The binder covers a largely nonpolar patch on a DUF3168 domain-containing protein from Actinomycetaceae. A short helix ends there and leads through a loop into strands, offering both hydrophobic side chains and exposed backbone. Every structure and effect described here is computed, with no binding measurements behind it.

Target sequence: MTTSDVAVIKALGGVLGVPVFGEVPGDRPKRFVTVERVAGKCGRIIDKPTFAIQAWAESKAEASKLAQEAADAFNDLPATVAQLGAADVVSIYSFPDPESRSARYQLTANAVFIKNNLPLKGEEDG

Starting sequence of the 90-residue minibinder: SEEERKALRKMFLEFLDRLEKGDLKDEEMREMMKKFGMTEEQVKEFQELLKKLDPEKIKKVVEKMKNQNPSIPVGLLMLKMIIQMKELNQ

Structure prediction before any mutation:
Amino acid sequence: MTTSDVAVIKALGGVLGVPVFGEVPGDRPKRFVTVERVAGKCGRIIDKPTFAIQAWAESKAEASKLAQEAADAFNDLPATVAQLGAADVVSIYSFPDPESRSARYQLTANAVFIKNNLPLKGEEDG
Amino acid sequence: SEEERKALRKMFLEFLDRLEKGDLKDEEMREMMKKFGMTEEQVKEFQELLKKLDPEKIKKVVEKMKNQNPSIPVGLLMLKMIIQMKELNQ
């Protein structure tokens, strides 16, 4: 069973043209995205996470563009990620890193994640 | 089995078509949803959601479910549909 943050990182990594991480890496690429769970109720079957998704780039314009691409990709994830029932980016805003010169935009994003697969008759083996 | 999976998928596609047309009786809907792995609570919740949604919203959700990867298990597709209908009802 995968967690919602891992599923989102993997799925976004498959569609965005930049690396996607669960935290800011020690060796920072020029352009990358991070996904961190910051809130949300986690039930036994349904997980409702809120993510902070950060788009990092070398300029404000590049970070803003990457943030828009990440938002579009996140909103589309339920079409392709089996365990993701809903996804909605609720805000996008400039969030510059005070310690570095890297430009950064942040998304606040909600999802509804199905933690357990329901067994189907005739599909228990697959 | 592969034949059971195909039969269940055909039943789900029939469920979607009949749902869009509004020609599913409550008891028939309950029996089909139970075969998809839904609980009685989920069936009642779904039936209540359907009373609150207009036909265009139902059609939109049905179209989204028809466009899902065909390898996704029907029980998971049914849960995704319930989640989508909840989102539209809020």

On the target, the patch takes in helical residues P78 to T80, loop residues V81, A82 and L84, strand residues I46, G85, A86, V112 and I114, and a loop carrying N117, L118 and L120. The binder meets it with helix 5 and the preceding loop. All swaps are in the binder, and each mutant is compared with the parent sequence, the best design so far.

## R5K and L79Q

Problem: What happens with R5K in helix 1 and L79Q in helix 5?

Solution: Predicted affinity rises, and both swaps enter the parent sequence. R5 only grazes target G122, and K5 has no lasting contact. Q79 lies against target I114 and L118, as the leucine did, so this spot tolerates a polar side chain. The contacts do not explain the gain, and neither swap can claim it alone.

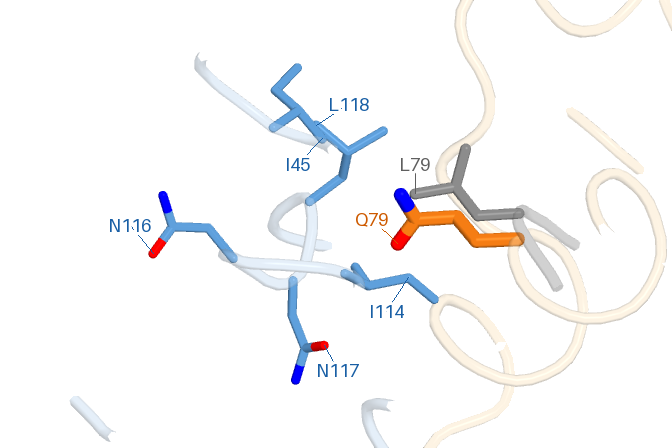
L79Q near target I114, N117 and L118, with the old side chain gray, the new one orange and target residues blue. In every panel, a dashed line is a polar contact in that particular model; a bond that most other predictions lack is treated as absent in the text.

## L8F and E87Q

Problem: How does the binder respond to L8F in helix 1 with E87Q in helix 5?

Solution: Predicted affinity is essentially unchanged, so the parent sequence stays. L8 brushes target L120, whereas the larger F8 rests on L120 and E123. Position 87 lies on target A86 with or without its charge. Extra contact at this edge brings no net benefit in this pair.

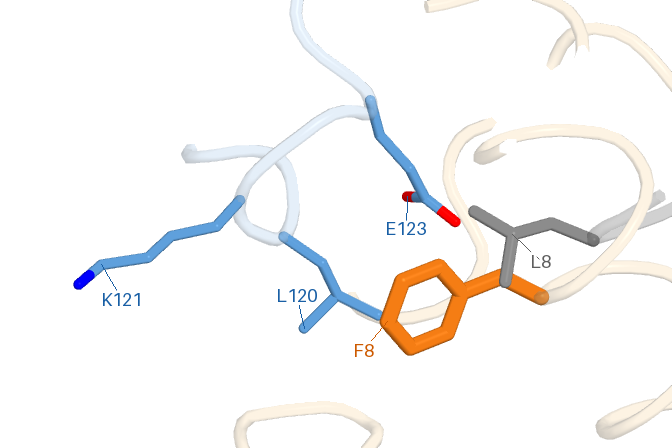
L8F with target L120, K121 and E123.

## E63K and N69D

Problem: What follows from E63K in helix 4 and N69D in the loop before helix 5?

Solution: The mutant becomes the parent sequence, because predicted affinity rises. Position 63 has no steady target contact before or after. N69 hardly reaches target A79, but D69 forms a backbone-to-backbone hydrogen bond with it, and binder K80 gains packing on target G85. The acidic side chain does not make that bond, so any help from it is probably indirect, perhaps through loop shape. E63K may also contribute.

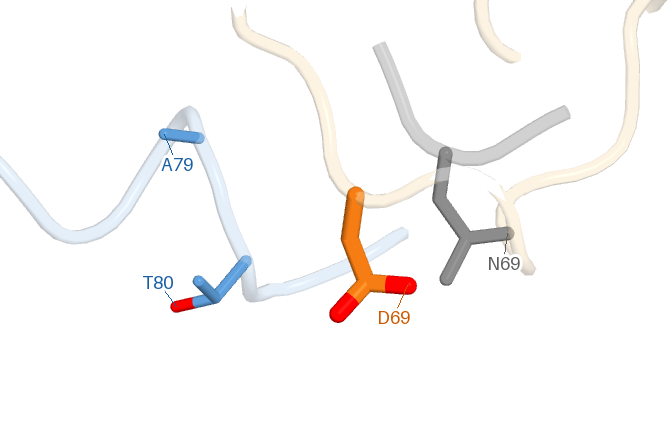
N69D with target A79 and T80.

## I72S and L76I

Problem: What is the effect of I72S in that loop together with L76I in helix 5?

Solution: Predicted affinity falls sharply, and both swaps are dropped. I72 packs on target A82, which the small, polar serine scarcely reaches. I76 keeps the leucine's partners, target A82, I114 and N117, but the pose shifts. Binder D69 loses its bond to target A79, while Q68 stops packing on A79 and moves its hydrogen bond from the backbone of P78 to that of A79. Lost nonpolar bulk or the branching of I76 may be unseating the loop.

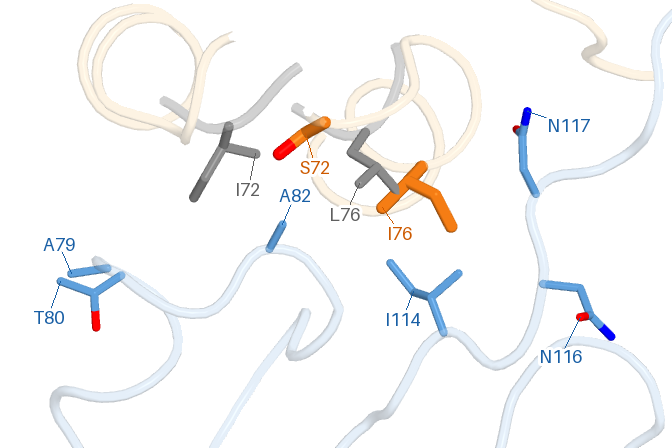
I72S and L76I with target A79, A82, I114 and N117.

## K80F and I83L

Problem: What do K80F and I83L, both in helix 5, do?

Solution: There is a steep fall in predicted affinity, and the complex cannot be modelled reliably. In the parent sequence, K80 hydrogen-bonds to the backbone of target P78, V81, A82 and L84. Backbone carbonyls at a helix end suit a lysine's positive amine, which phenylalanine lacks. I83 fits against target G85, V112 and I114, where leucine's different shape could also matter.

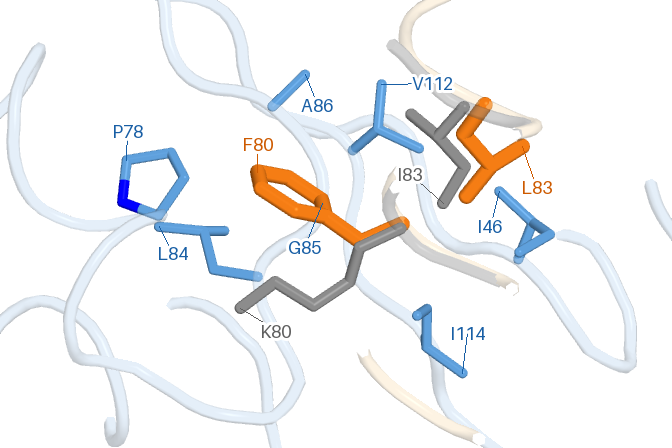
K80F and I83L laid onto the parent's pose, with target P78, L84, G85, V112 and I114.

## Q79I and K80Y

Problem: How do the neighboring helix 5 swaps Q79I and K80Y fare?

Solution: Predicted affinity falls a long way, leaving no trustworthy pose. The parent's Q79 rests on target I114, a plausible partner for isoleucine too. Suspicion therefore leans toward K80Y, since a hydroxyl on a rigid ring is unlikely to replace the lysine's web of backbone bonds. The pairing leaves this unproven.

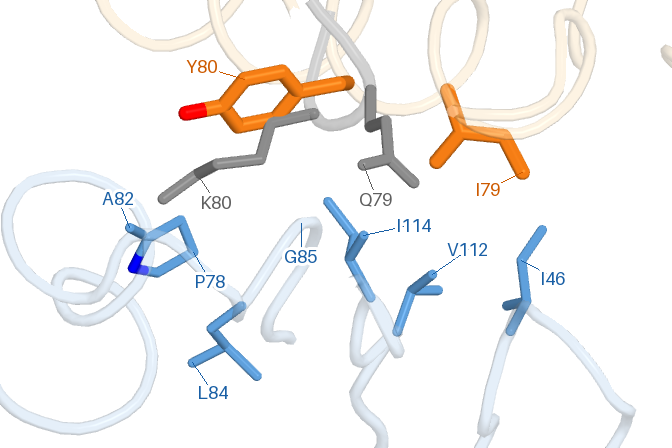
Q79I and K80Y with target P78, A82, L84 and I114.

## T39Y and Q42L

Problem: What comes of T39Y in the loop before helix 3 and Q42L within that helix?

Solution: Predicted affinity falls heavily, and the binder's placement becomes uncertain. T39 and Q42 each only skim target P119, so lost contacts cannot explain a drop this large. The more hydrophobic side chains might disturb the binder's own structure.

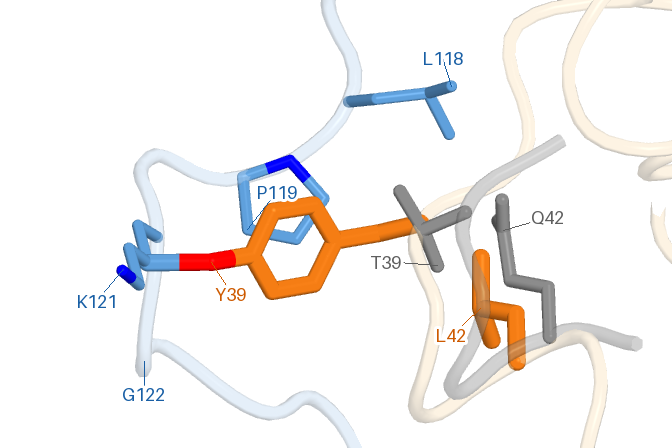
T39Y and Q42L with target L118, P119 and K121.

## E87W

Problem: What does E87W in helix 5 do by itself?

Solution: Predicted affinity holds about level, and the swap is not kept. E87 lies on target A86, while tryptophan spreads over A86, D88, N110 and V112. There is room for a large ring here, but covering this partly polar surface appears to earn little.

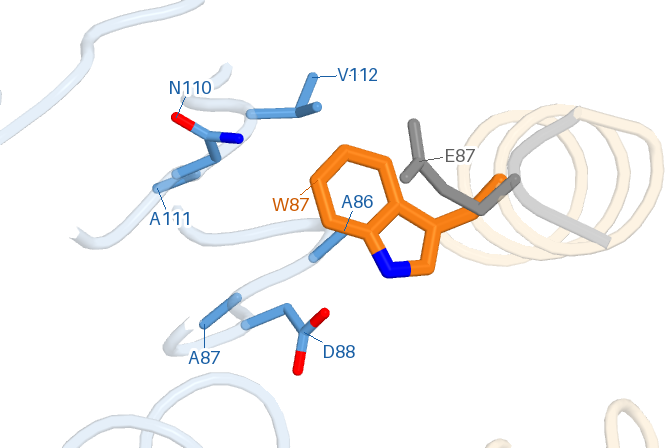
E87W with target A86, D88, N110 and V112.

## Q42L and Q68L

Problem: What happens when leucine replaces two glutamines, with Q42L in helix 3 and Q68L in the loop before helix 5?

Solution: Predicted affinity falls, so the parent sequence stands. L68 still packs on target A79 but cannot make the glutamine's hydrogen bond to P78. Binder D69 loses its bond to A79, and K80 its packing on target G85. Position 42 trades a faint touch on target P119 for one on L118. Binder L8 gains contact with target L120, M38 packs on target L118, and Q79 bonds to the L118 backbone. These peripheral gains seem not to offset the looser hold near the target's helix.

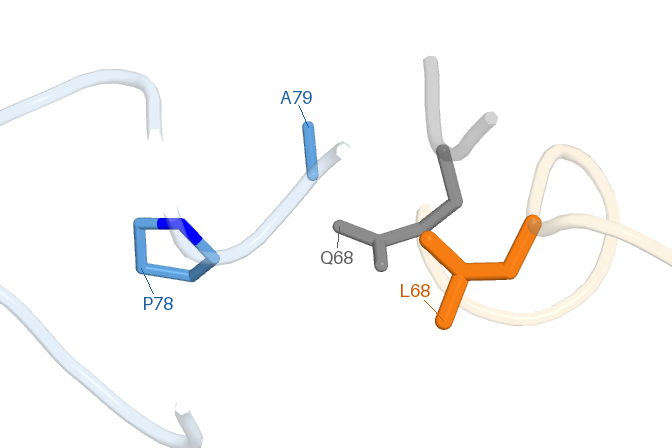
Q68L with target P78 and A79.

## K80M and E87K

Problem: How does helix 5 take K80M combined with E87K?

Solution: No dependable pose emerges, and predicted affinity falls far below the parent's. Methionine is long and flexible like lysine, but has no amine to offer the target's backbone. Position 87, on target A86, has tolerated glutamine and tryptophan, which points toward K80M, although the charge reversal at 87 is not tested alone.

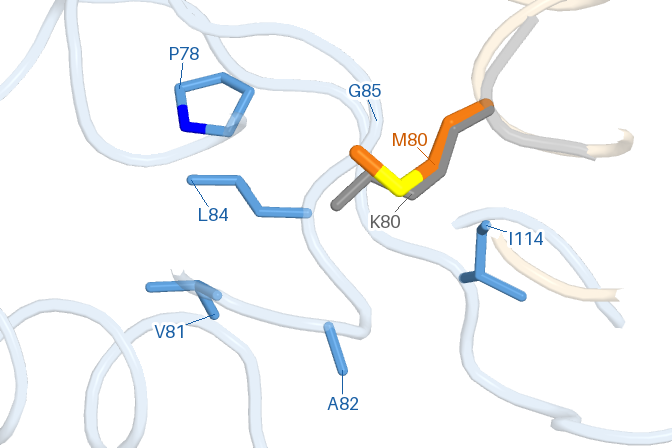
K80M laid onto the parent's pose, with target P78, V81, A82 and L84.

## G37V and Q84H

Problem: What results from the loop swap G37V with Q84H in helix 5?

Solution: The result is a large fall in predicted affinity, with the binding geometry unresolved. Q84 hydrogen-bonds to the backbone of target G85, which the shorter, stiffer histidine may fail to reach. G37 makes no stable target contact, but valine could strain a loop shaped around glycine. Either swap might be responsible.

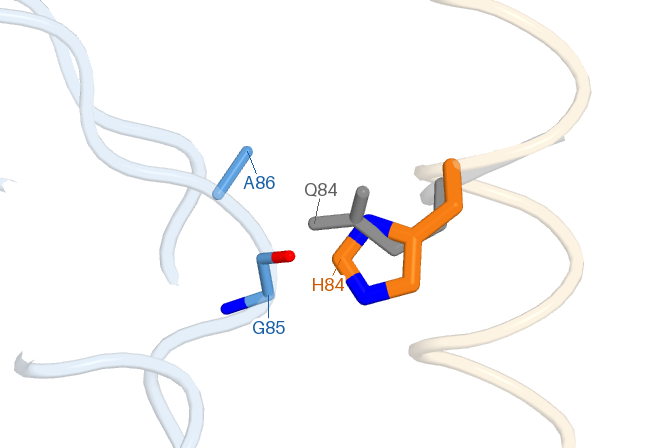
Q84H with target G85 and A86.

## K80M and Q84V

Problem: What about K80M and Q84V, one turn apart in helix 5?

Solution: Predicted affinity falls drastically, and no convincing complex forms in the model. The parent's K80 and Q84 together bond to the target backbone from P78 to G85. Neither new side chain can donate a hydrogen bond, so those backbone groups would probably be covered without partners.

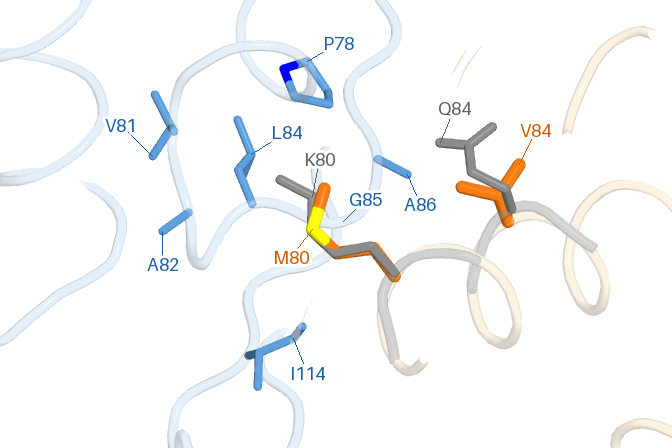
K80M and Q84V laid onto the parent's pose, with target P78, V81, A82, L84 and G85.

## I72L and K86R

Problem: What do two conservative swaps, I72L in the loop and K86R in helix 5, bring?

Solution: Predicted affinity falls steeply, and the pose is in doubt. I72 sits on target A82, while K86 has no persistent target contact. With serine at 72 also part of a much poorer mutant, isoleucine's particular shape may matter, though neither case isolates it.

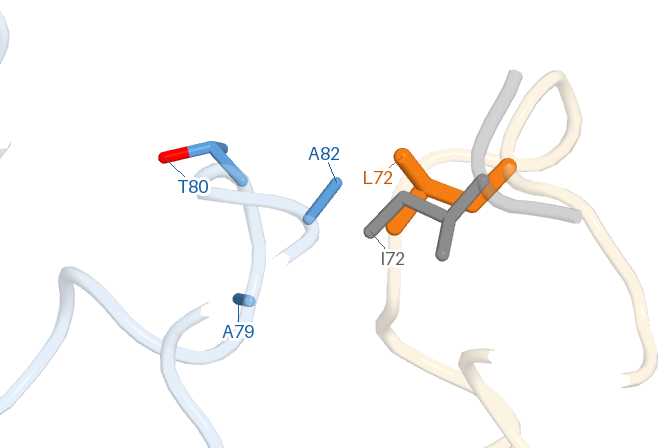
I72L laid onto the parent's pose, with target A79, T80 and A82.

## Q42R

Problem: What does Q42R in helix 3 do alone?

Solution: This single swap makes predicted affinity fall sharply, with no reliable placement of the binder. Q42 makes only glancing contact with target P119, which does not account for the loss. Both mutants with leucine here also fared worse, so the position seems more sensitive than its contacts suggest.

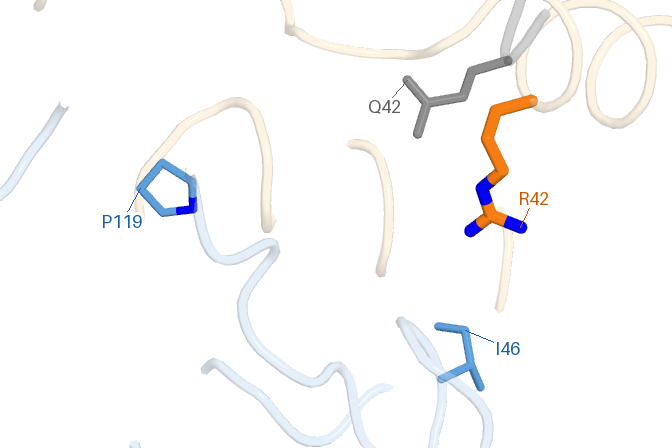
Q42R with target I46 and P119.

## Q68W

Problem: What is the effect of Q68W alone, in the loop before helix 5?

Solution: Predicted affinity rises, and W68 joins the parent sequence. Glutamine bonds to the backbone of target P78 and packs on A79. Tryptophan gives up the bond and packs on both residues. A broad aromatic face suits a proline ring and probably more than repays the lost bond, whereas the smaller leucine packed only on A79.

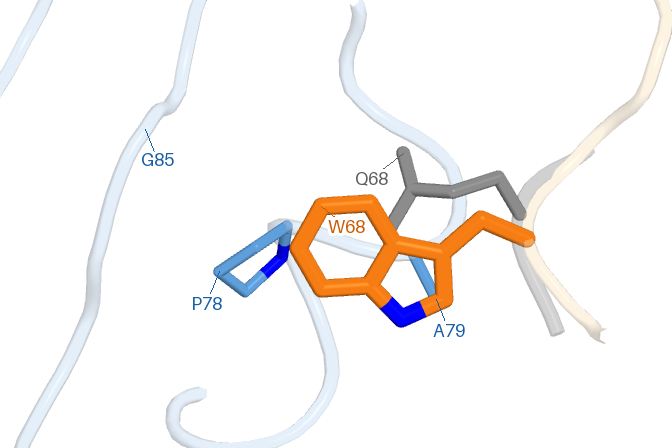
Q68W with target P78, A79 and G85.

## K35Y and Q84E

Problem: How does the binder fare with K35Y in helix 2 and Q84E in helix 5?

Solution: Predicted affinity falls greatly, no pose can be trusted, and the parent sequence is retained. K35 has no regular target contact. Glutamate matches Q84 in size but lacks its hydrogen-bond donor, and could be repelled by the carbonyl of target G85. That fits the mutants with histidine and valine here, although each includes a second swap.

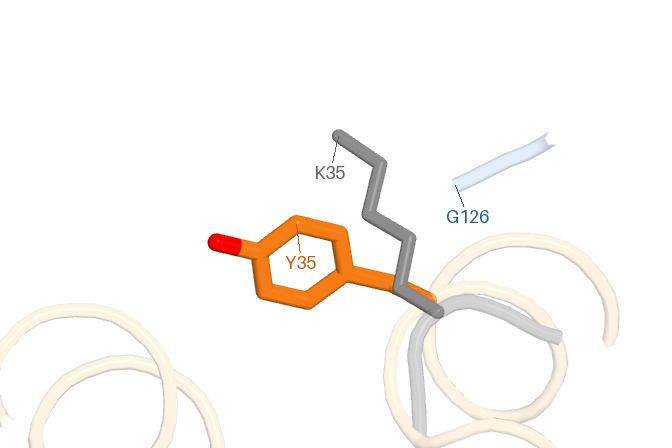
K35Y laid onto the parent's pose, with target G126.

## What the target asks of a binder

The best design overall carries R5K, E63K, Q68W, N69D and L79Q. Its predicted affinity is far above that of the start, and its interface is modelled with confidence.

Final sequence: SEEEKKALRKMFLEFLDRLEKGDLKDEEMREMMKKFGMTEEQVKEFQELLKKLDPEKIKKVVKKMKNWDPSIPVGLLMQKMIIQMKELNQ

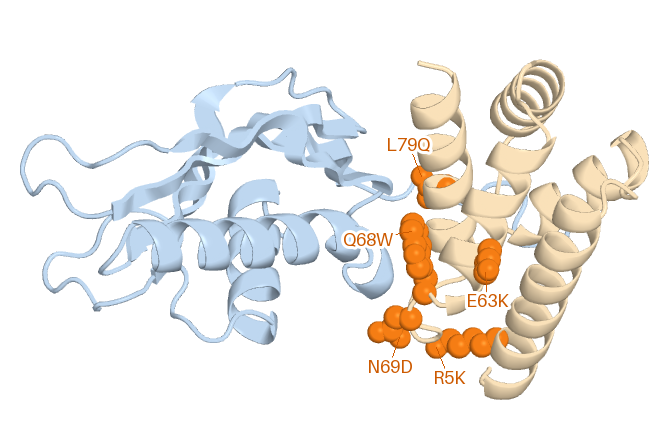
The whole final complex, with the target pale blue, the binder pale orange and side chains that differ from the start as orange spheres.

The predictions favor a binder that supplies hydrogen-bond donors to the target's exposed backbone: lysine at 80 for target P78, V81, A82 and L84, and glutamine at 84 for target G85. Around these they favor fitted nonpolar side chains, with binder I72 on target A82, L76 on A82, I114 and N117, and I83 on G85, V112 and I114. Most of this evidence comes from paired swaps.

The clearest single gain in predicted affinity comes from tryptophan at 68, over target P78 and A79. Beside it, the favored loop has D69 bonded backbone to backbone with target A79. Binder position 79 accepts leucine or glutamine against target I114, and position 87 accepts glutamate, glutamine or tryptophan against target A86.

The predictions argue against replacing K80 or Q84, reshaping the nonpolar contacts at 72, 76 and 83, or putting arginine at 42. Added bulk at binder positions 8 and 87 covers more of the target with no clear predicted gain.